# Minibinder variants against a Nocardia MerR regulator

The target was the DNA-binding transcriptional MerR regulator from Nocardia.

Target sequence: MRIGELAAATGTSQRLLRYYEERGLITPDRSANGYRDYPESAVRDVARIRRLLAAGLPVRVINDVLACVCGGDDDVEPCMEPTLRAELSALDGQLDDLRHRRAELNDLIGRIHADA

Starting minibinder: GVITEADLLRVKNAKTDDQVDDLMERNFFALLEAGGPGQTIASLQRQQAELDEVVRVALESHPNLSPEIRAMIERSHRALRRYMQEEIDELRQ

Predicted complex (target, then binder):
């Protein structure tokens, strides 16, 4: 299918689909005339990319996740799990840091009221 | 505008290279999502100017960015600018 058809099928701008191609996240075939021709499987690939972006994963991580090949039909495959777990662990660290900063602010506010 | 004054300020005030990377990725995706039918040449030129400005702010405000993050910002700048220019050229036909 052409890029305009893929855009309509996925609800994704053509500008964003070209960006996915340049980042190596999707790969169209080239016709003898040089036109981009996306296989039907590209609809599923774009859906995977969008789901991972919606989960807050940066493109650099999505590249690593998509480099695994499991052969399944789901948006997320079992071979992606180690990379997803590593990102989850990094996110948990950020949550702990924020929790600690919140506690420090709450303590400071408490000191103000104690001095009143 | 797709890139607001608040977006520019957040990039300028970022404290780490990872924050710059994440903010610029968000800004690039906002510009990427803005593509579609019904755009005018004037709106596309405005988006090119917004892209140029947010990249300028990122690179000038953070001169010590890691080479990897700087290279990614510069690649994304060139790619998005090219996409918008091709859209302009198509409308001029």
């Amino acid at each position: 299918m052409r890029i305009g058809e893929l855009a309509a099928a996925t609800g994704t701008s053509q500008r964003l689909l070209r960006y996915y191609e340049e980042r190596g996240l999707i790969t169209p075939d080239r016709s003898a005339n040089g036109y981009r021709d996306y296989p039907e499987s590209a609809v599923r690939d774009v859906a995977r990319i969008r789901r991972l972006l919606a989960a807050g994963l940066p493109v650099r991580v999505i590249n690593d996740v998509l480099a695994c090949v499991c052969g399944g039909d789901d948006d997320v495959e079992p071979c992606m799990e180690p990379t997803l777990r590593a990102e989850l662990s990094a996110l948990d660290g950020q949550l702990d840091d924020l929790r600690h900063r919140r506690a420090e602010l709450n303590d400071l506010i408490g000191r103000i009221h104690a001095d009143a | 505008g797709v890139i607001t004054e608040a977006d520019l300020l957040r990039v300028k005030n970022a404290k780490t290279d990872d924050q710059v990377d994440d903010l610029m990725e968000r800004n690039f995706f906002a510009l990427l999502e803005a593509g579609g039918p019904g755009q005018t040449i004037a709106s596309l030129q405005r988006q090119q100017a917004e892209l140029d400005e947010v990249v300028r702010v990122a690179l000038e405000s953070h001169p010590n960015l890691s080479p990897e993050i700087r290279a990614m910002i510069e690649r994304s700048h060139r790619a998005l600018r090219r996409y918008m220019q091709e859209e302009i050229d198509e409308l001029r036909q």

All structures here, and all gains, losses and ties, were computed rather than measured.

## L to F at position 31

Changing L to F at position 31, in binder helix 2, left computed binding about level with the starting design. Both residues hydrogen-bonded to target R15 through the backbone, which probably made the side chain unimportant. L31 was kept.

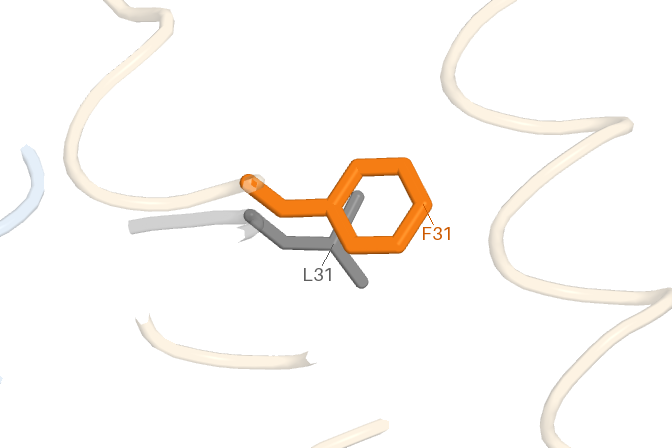
L to F at position 31, with the old side chain gray and the new one orange; target residues, blue in other close-ups, are too distant to appear. Throughout, dashed lines are the polar contacts of just the one model drawn; the discussion ignores those that don't recur across predictions.

## G to Y at position 35

The variant with G to Y at position 35 ranked lower than the start. This loop glycine only grazed target S13 and R15, and the tyrosine could not be placed reliably. The loop may need glycine's small size or flexibility.

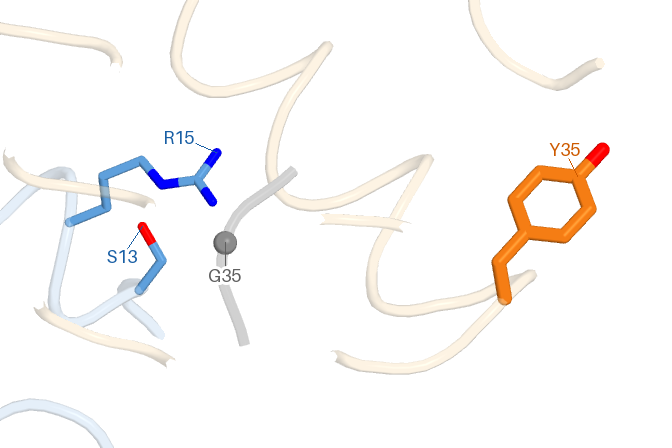
G to Y at position 35, overlaid on the earlier design's pose, with target S13 and R15.

## L to I at position 31 and Y to L at position 83

Together, L to I at position 31 and Y to L at position 83 made little difference in silico and were not retained. I31 preserved the backbone bond to target R15. In binder helix 4, Y83 had lain against target R15, R18, Y19 and E22, hydrogen-bonding to E22 and the R18 backbone. Leucine touched only R18 and Y19, so those hydrogen bonds appeared dispensable.

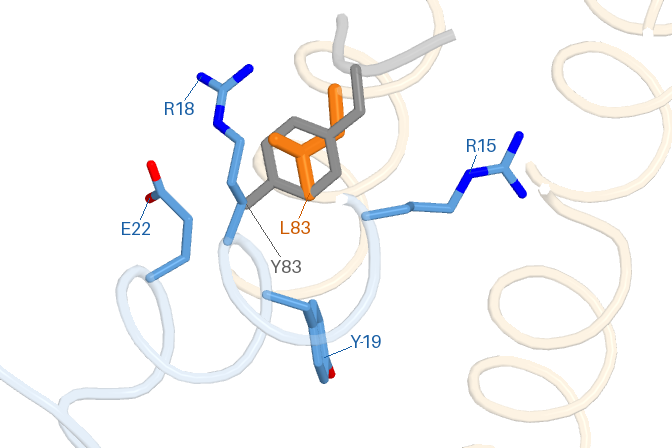
Y to L at position 83, with target R15, R18, Y19 and E22.

## L to F at position 32

With L to F at position 32, computed binding went down. The helix 2 leucine had nestled against target R15, L16 and Y19 while its backbone hydrogen-bonded to S13. Phenylalanine gave no dependable model, though its ring may have been too bulky there.

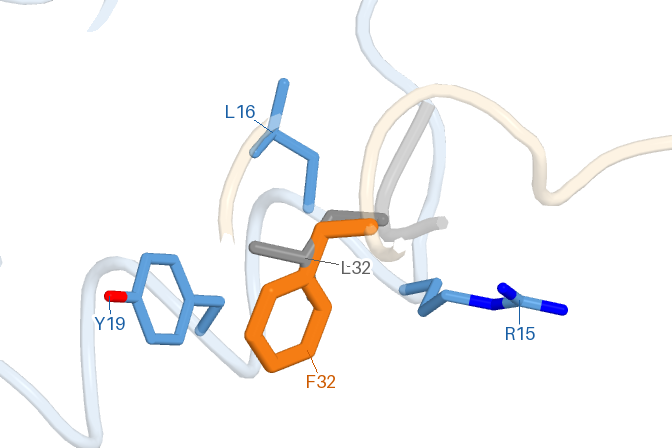
L to F at position 32, with target R15, L16 and Y19.

## Y to V at position 83

Mutating Y to V at position 83 roughly tied with the start, which remained the best design so far. Valine lost the tyrosine's hydrogen bonds but still touched target R15 and R18. Binder S76 and A79 picked up target Y19, while binder F29 lost L16 and Y19, so gains and losses may have balanced.

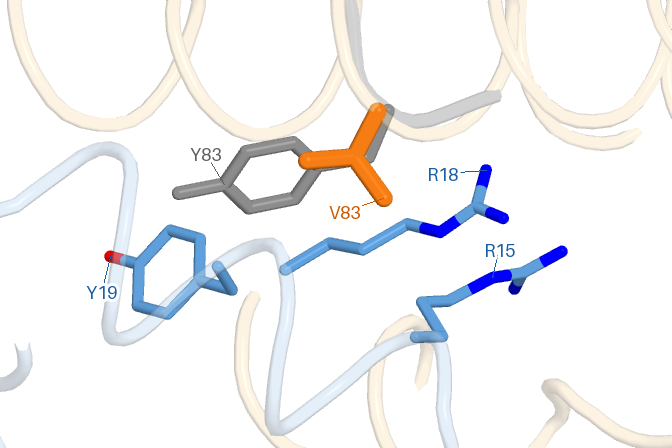
Y to V at position 83, with the old binder overlaid on the new pose beside target R15, R18 and Y19.

## E to D at position 86

Predicted binding held steady after E to D at position 86, and the mutation was set aside. Either acid formed a salt bridge from helix 4 to target R18, whose flexible side chain could presumably accommodate the shorter partner.

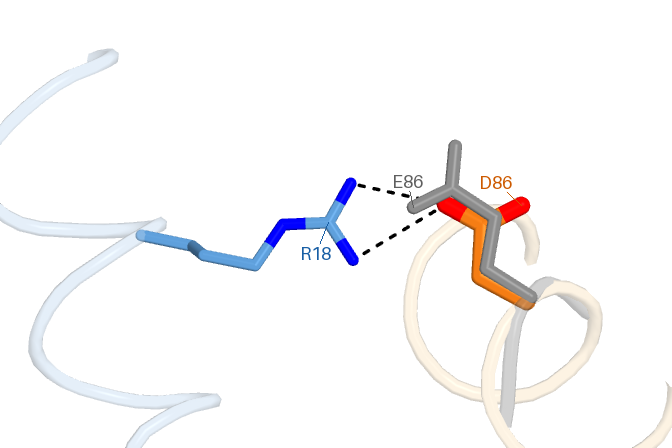
E to D at position 86, with target R18.

## D to E at position 21

The variant with D to E at position 21 was predicted to bind far more tightly and became the best design so far. Aspartate in helix 2 had already formed a salt bridge with target R60; glutamate, one methylene longer, also packed against it. In helix 4, binder R75 gained a salt bridge to target E22 and binder S76 gained packing and a hydrogen bond with target Y19, although binder Y83 lost target R15. The extra reach may have let both helices settle more favorably.

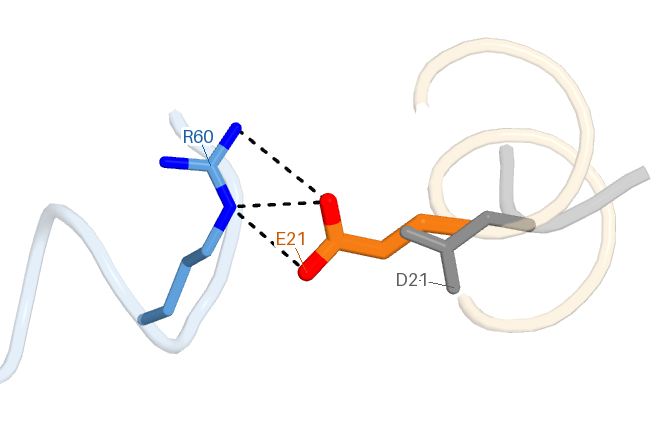
D to E at position 21, with target R60.

## M to W at position 72

Added to the E21 design, M to W at position 72 sent computed binding sharply down. The helix 4 methionine had rested against target R23. Tryptophan's placement was uncertain, but a rigid double ring could plausibly misfit a site suited to a flexible chain.

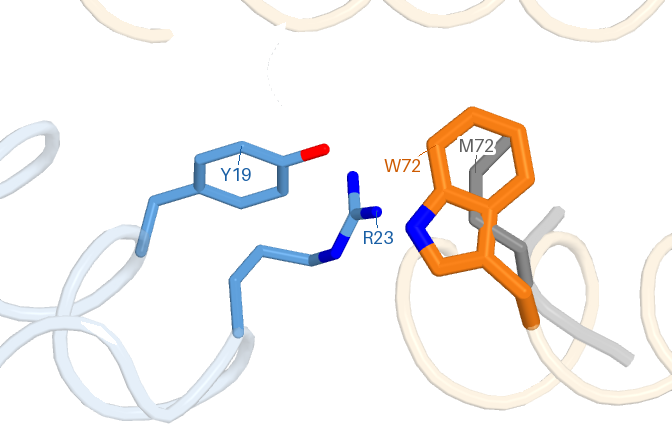
M to W at position 72, with target Y19 and R23.

## M to E at position 72

The variant with M to E at position 72 ranked far lower than the E21 design. Glutamate made a salt bridge with target R23, but methionine's packing disappeared, as did the bridges from binder D18 to target R60 and binder R75 to target E22. Both replacements suggested a preference for a slender, nonpolar chain along R23.

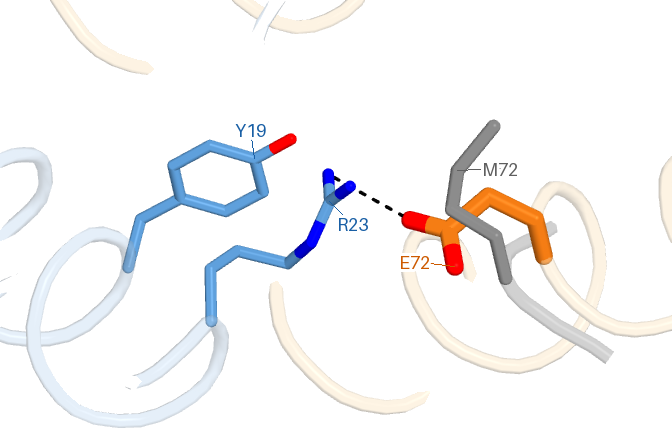
M to E at position 72, with target Y19 and R23.

## D to R at position 22

With D to R at position 22, the binder outperformed the E21 design in silico, and both mutations were carried forward. The helix 2 aspartate had made no lasting contact. Arginine reached a target loop, hydrogen-bonding to the G56 backbone and lying against P58, and formed a salt bridge with target E87. Its length and positive charge probably both helped.

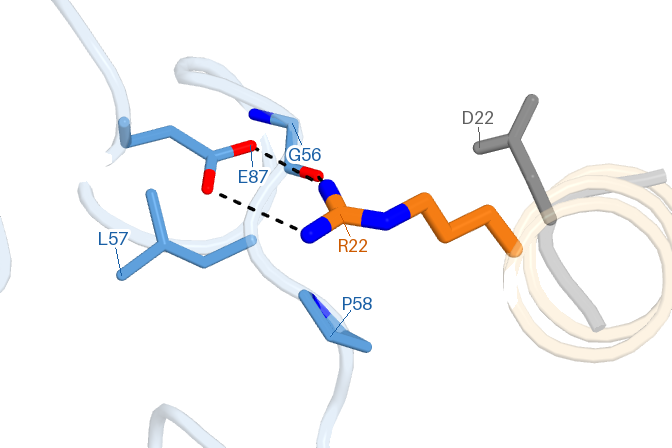
D to R at position 22, with target G56, L57, P58 and E87.

## E to Q at position 25 and E to K at position 86

A variant combining E to Q at position 25 and E to K at position 86 was predicted to bind far more weakly than the best design so far. Binder E25, in helix 2, had paired with target R23, packed against P58 and V59, and hydrogen-bonded to the V59 backbone. Binder E86 had paired with target R18. Neither replacement could be positioned with confidence. Losing acids opposite arginines was a likely cost, but the two effects could not be separated.

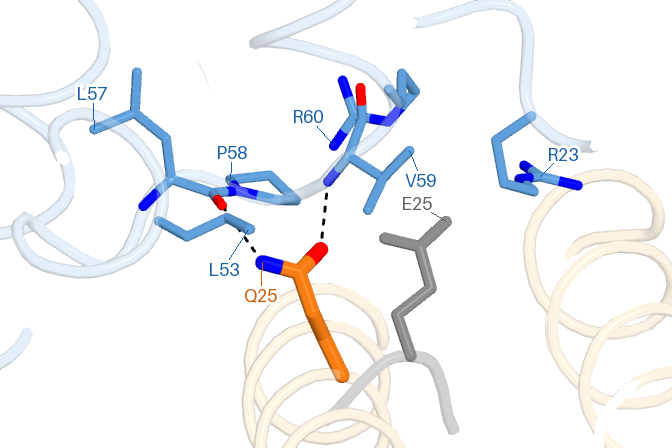
E to Q at position 25, with target R23, L53, L57, P58, V59 and R60.

## L to A at position 32 and P to E at position 37

Computed binding went up with L to A at position 32 and P to E at position 37, which joined E21 and R22 in the best design so far. Alanine gave up target R15 but kept L16, Y19 and the backbone bond to S13. Nearby, binder F28 gained target Y19, and binder F29 exchanged target L16 for L25. Loop position 37 had no persistent contact before or after. A smaller residue at 32 may have helped helix 2 settle, though neither mutation was tested alone.

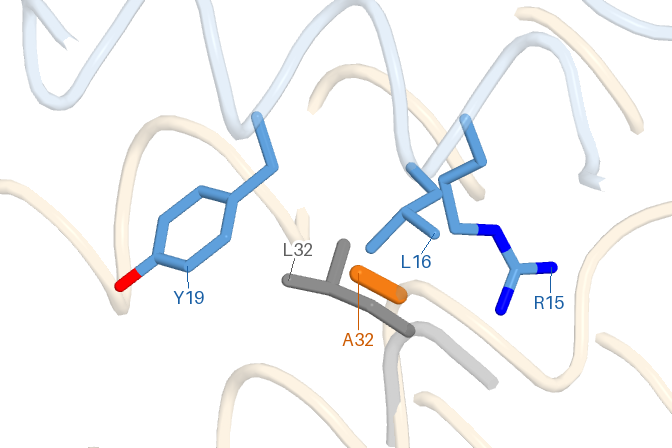
L to A at position 32, with target R15, L16 and Y19.

## R to K at position 75 and Y to E at position 83

Pairing R to K at position 75 with Y to E at position 83 left the ranking essentially unchanged, and neither was kept. At 75, in helix 4, both residues merely brushed target E22. E83 lost the tyrosine's packing with target R15 and Y19 and formed a salt bridge to R18, while binder E86 lost its own. One acid seemed to stand in for the other.

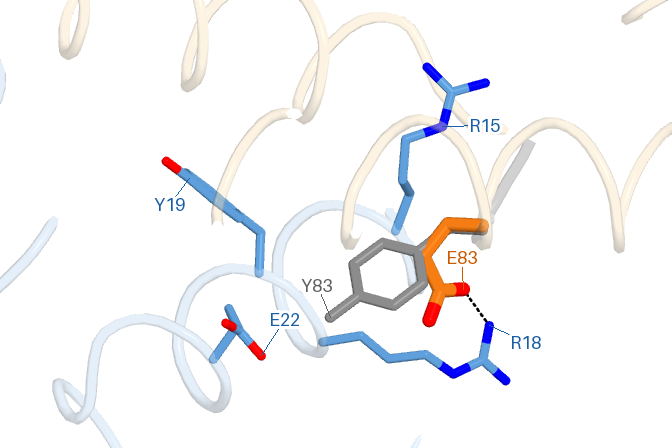
Y to E at position 83, with target R15, R18, Y19 and E22.

## L to Y at position 31

The variant with L to Y at position 31 ranked alongside the best design so far without replacing it. The backbone bond to target R15 persisted, and binder E33 gained a contact with target L16. As before, the side chain at 31 seemed to matter little.

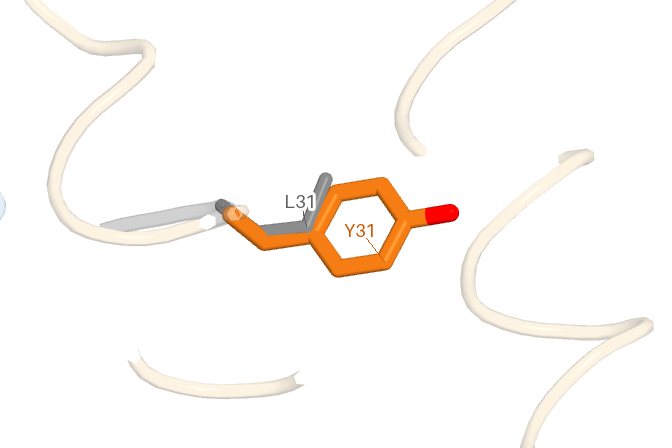
L to Y at position 31, with no target residue near enough to show.

## A to Y at position 32

After A to Y at position 32, the binder underperformed by a wide margin in silico. Tyrosine contacted target R15, L16 and Y19 and hydrogen-bonded to E22, but the backbone bond to S13 was gone. Binder F28 and F29 also lost target Y19, suggesting that the large ring made its contacts at its neighbors' expense.

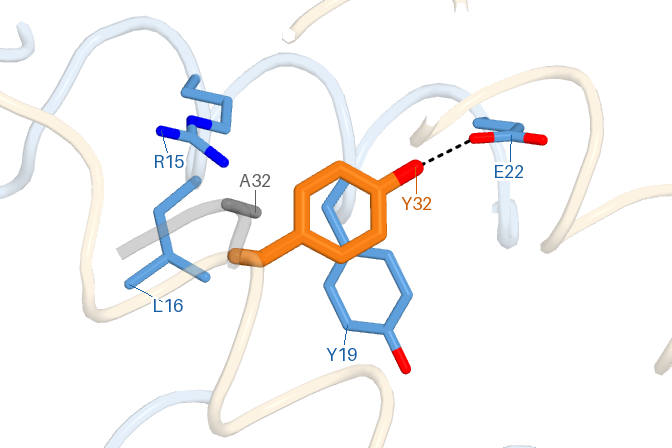
A to Y at position 32, with target R15, L16, Y19 and E22.

## E to D at position 25 and A to H at position 32

Combining E to D at position 25 with A to H at position 32 drove computed binding far down. Aspartate kept glutamate's contacts with target R23, P58 and V59. Histidine, like tyrosine, touched target R15 and lost the S13 bond, and binder R22 lost its bond to target G56. Bulk at 32 was the likelier cause, although the shorter acid could also have contributed.

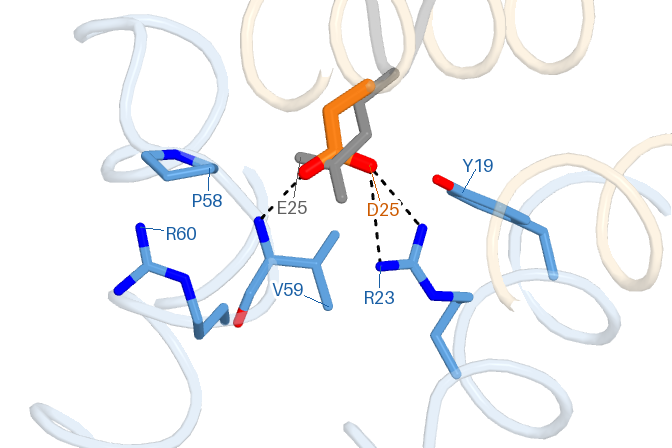
E to D at position 25, with target Y19, R23, P58, V59 and R60.

## The final design and what the predictions favored

The best design overall carried D to E at position 21, D to R at position 22, L to A at position 32 and P to E at position 37. It ranked far higher than the start, with a confidently predicted interface.

Final sequence: GVITEADLLRVKNAKTDDQVERLMERNFFALAEAGGEGQTIASLQRQQAELDEVVRVALESHPNLSPEIRAMIERSHRALRRYMQEEIDELRQ

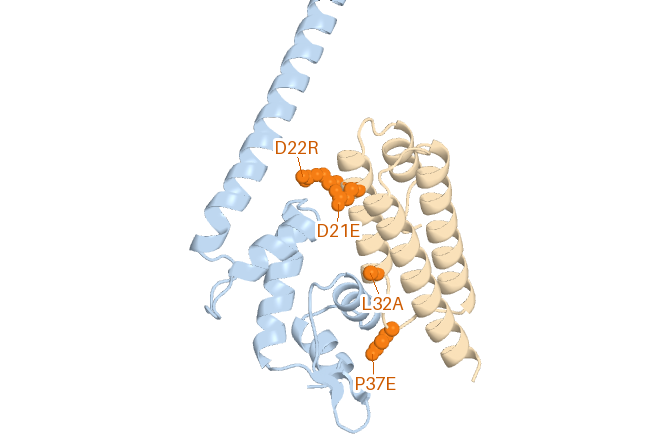
The final complex, with the target pale blue, the binder pale orange and side chains that differ from the start as orange spheres.

Binder helices 2 and 4 carried most of the modelled interface. On helix 2, the predictions favored glutamate at 21 against target R60, and arginine at 22 reaching target G56, P58 and E87. The top design retained E25 against target R23 and the V59 backbone, and F29 against a hydrophobic patch of target Y19, Y20, L25, L53 and V59, though neither position was tested alone. Position 32 appeared to want a small side chain that preserved the backbone bond to target S13.

On helix 4, the predictions favored methionine at 72 beside target R23 and accepted either acid at 86 opposite target R18. Position 83 tolerated every replacement tried, despite its many contacts, as did position 31 in helix 2.

The predictions argued against aromatic rings at 32, tyrosine at 35, tryptophan or glutamate at 72, and removing the acids at 25 and 86 together. They favored new salt bridges and hydrogen bonds only where the surrounding packing largely survived.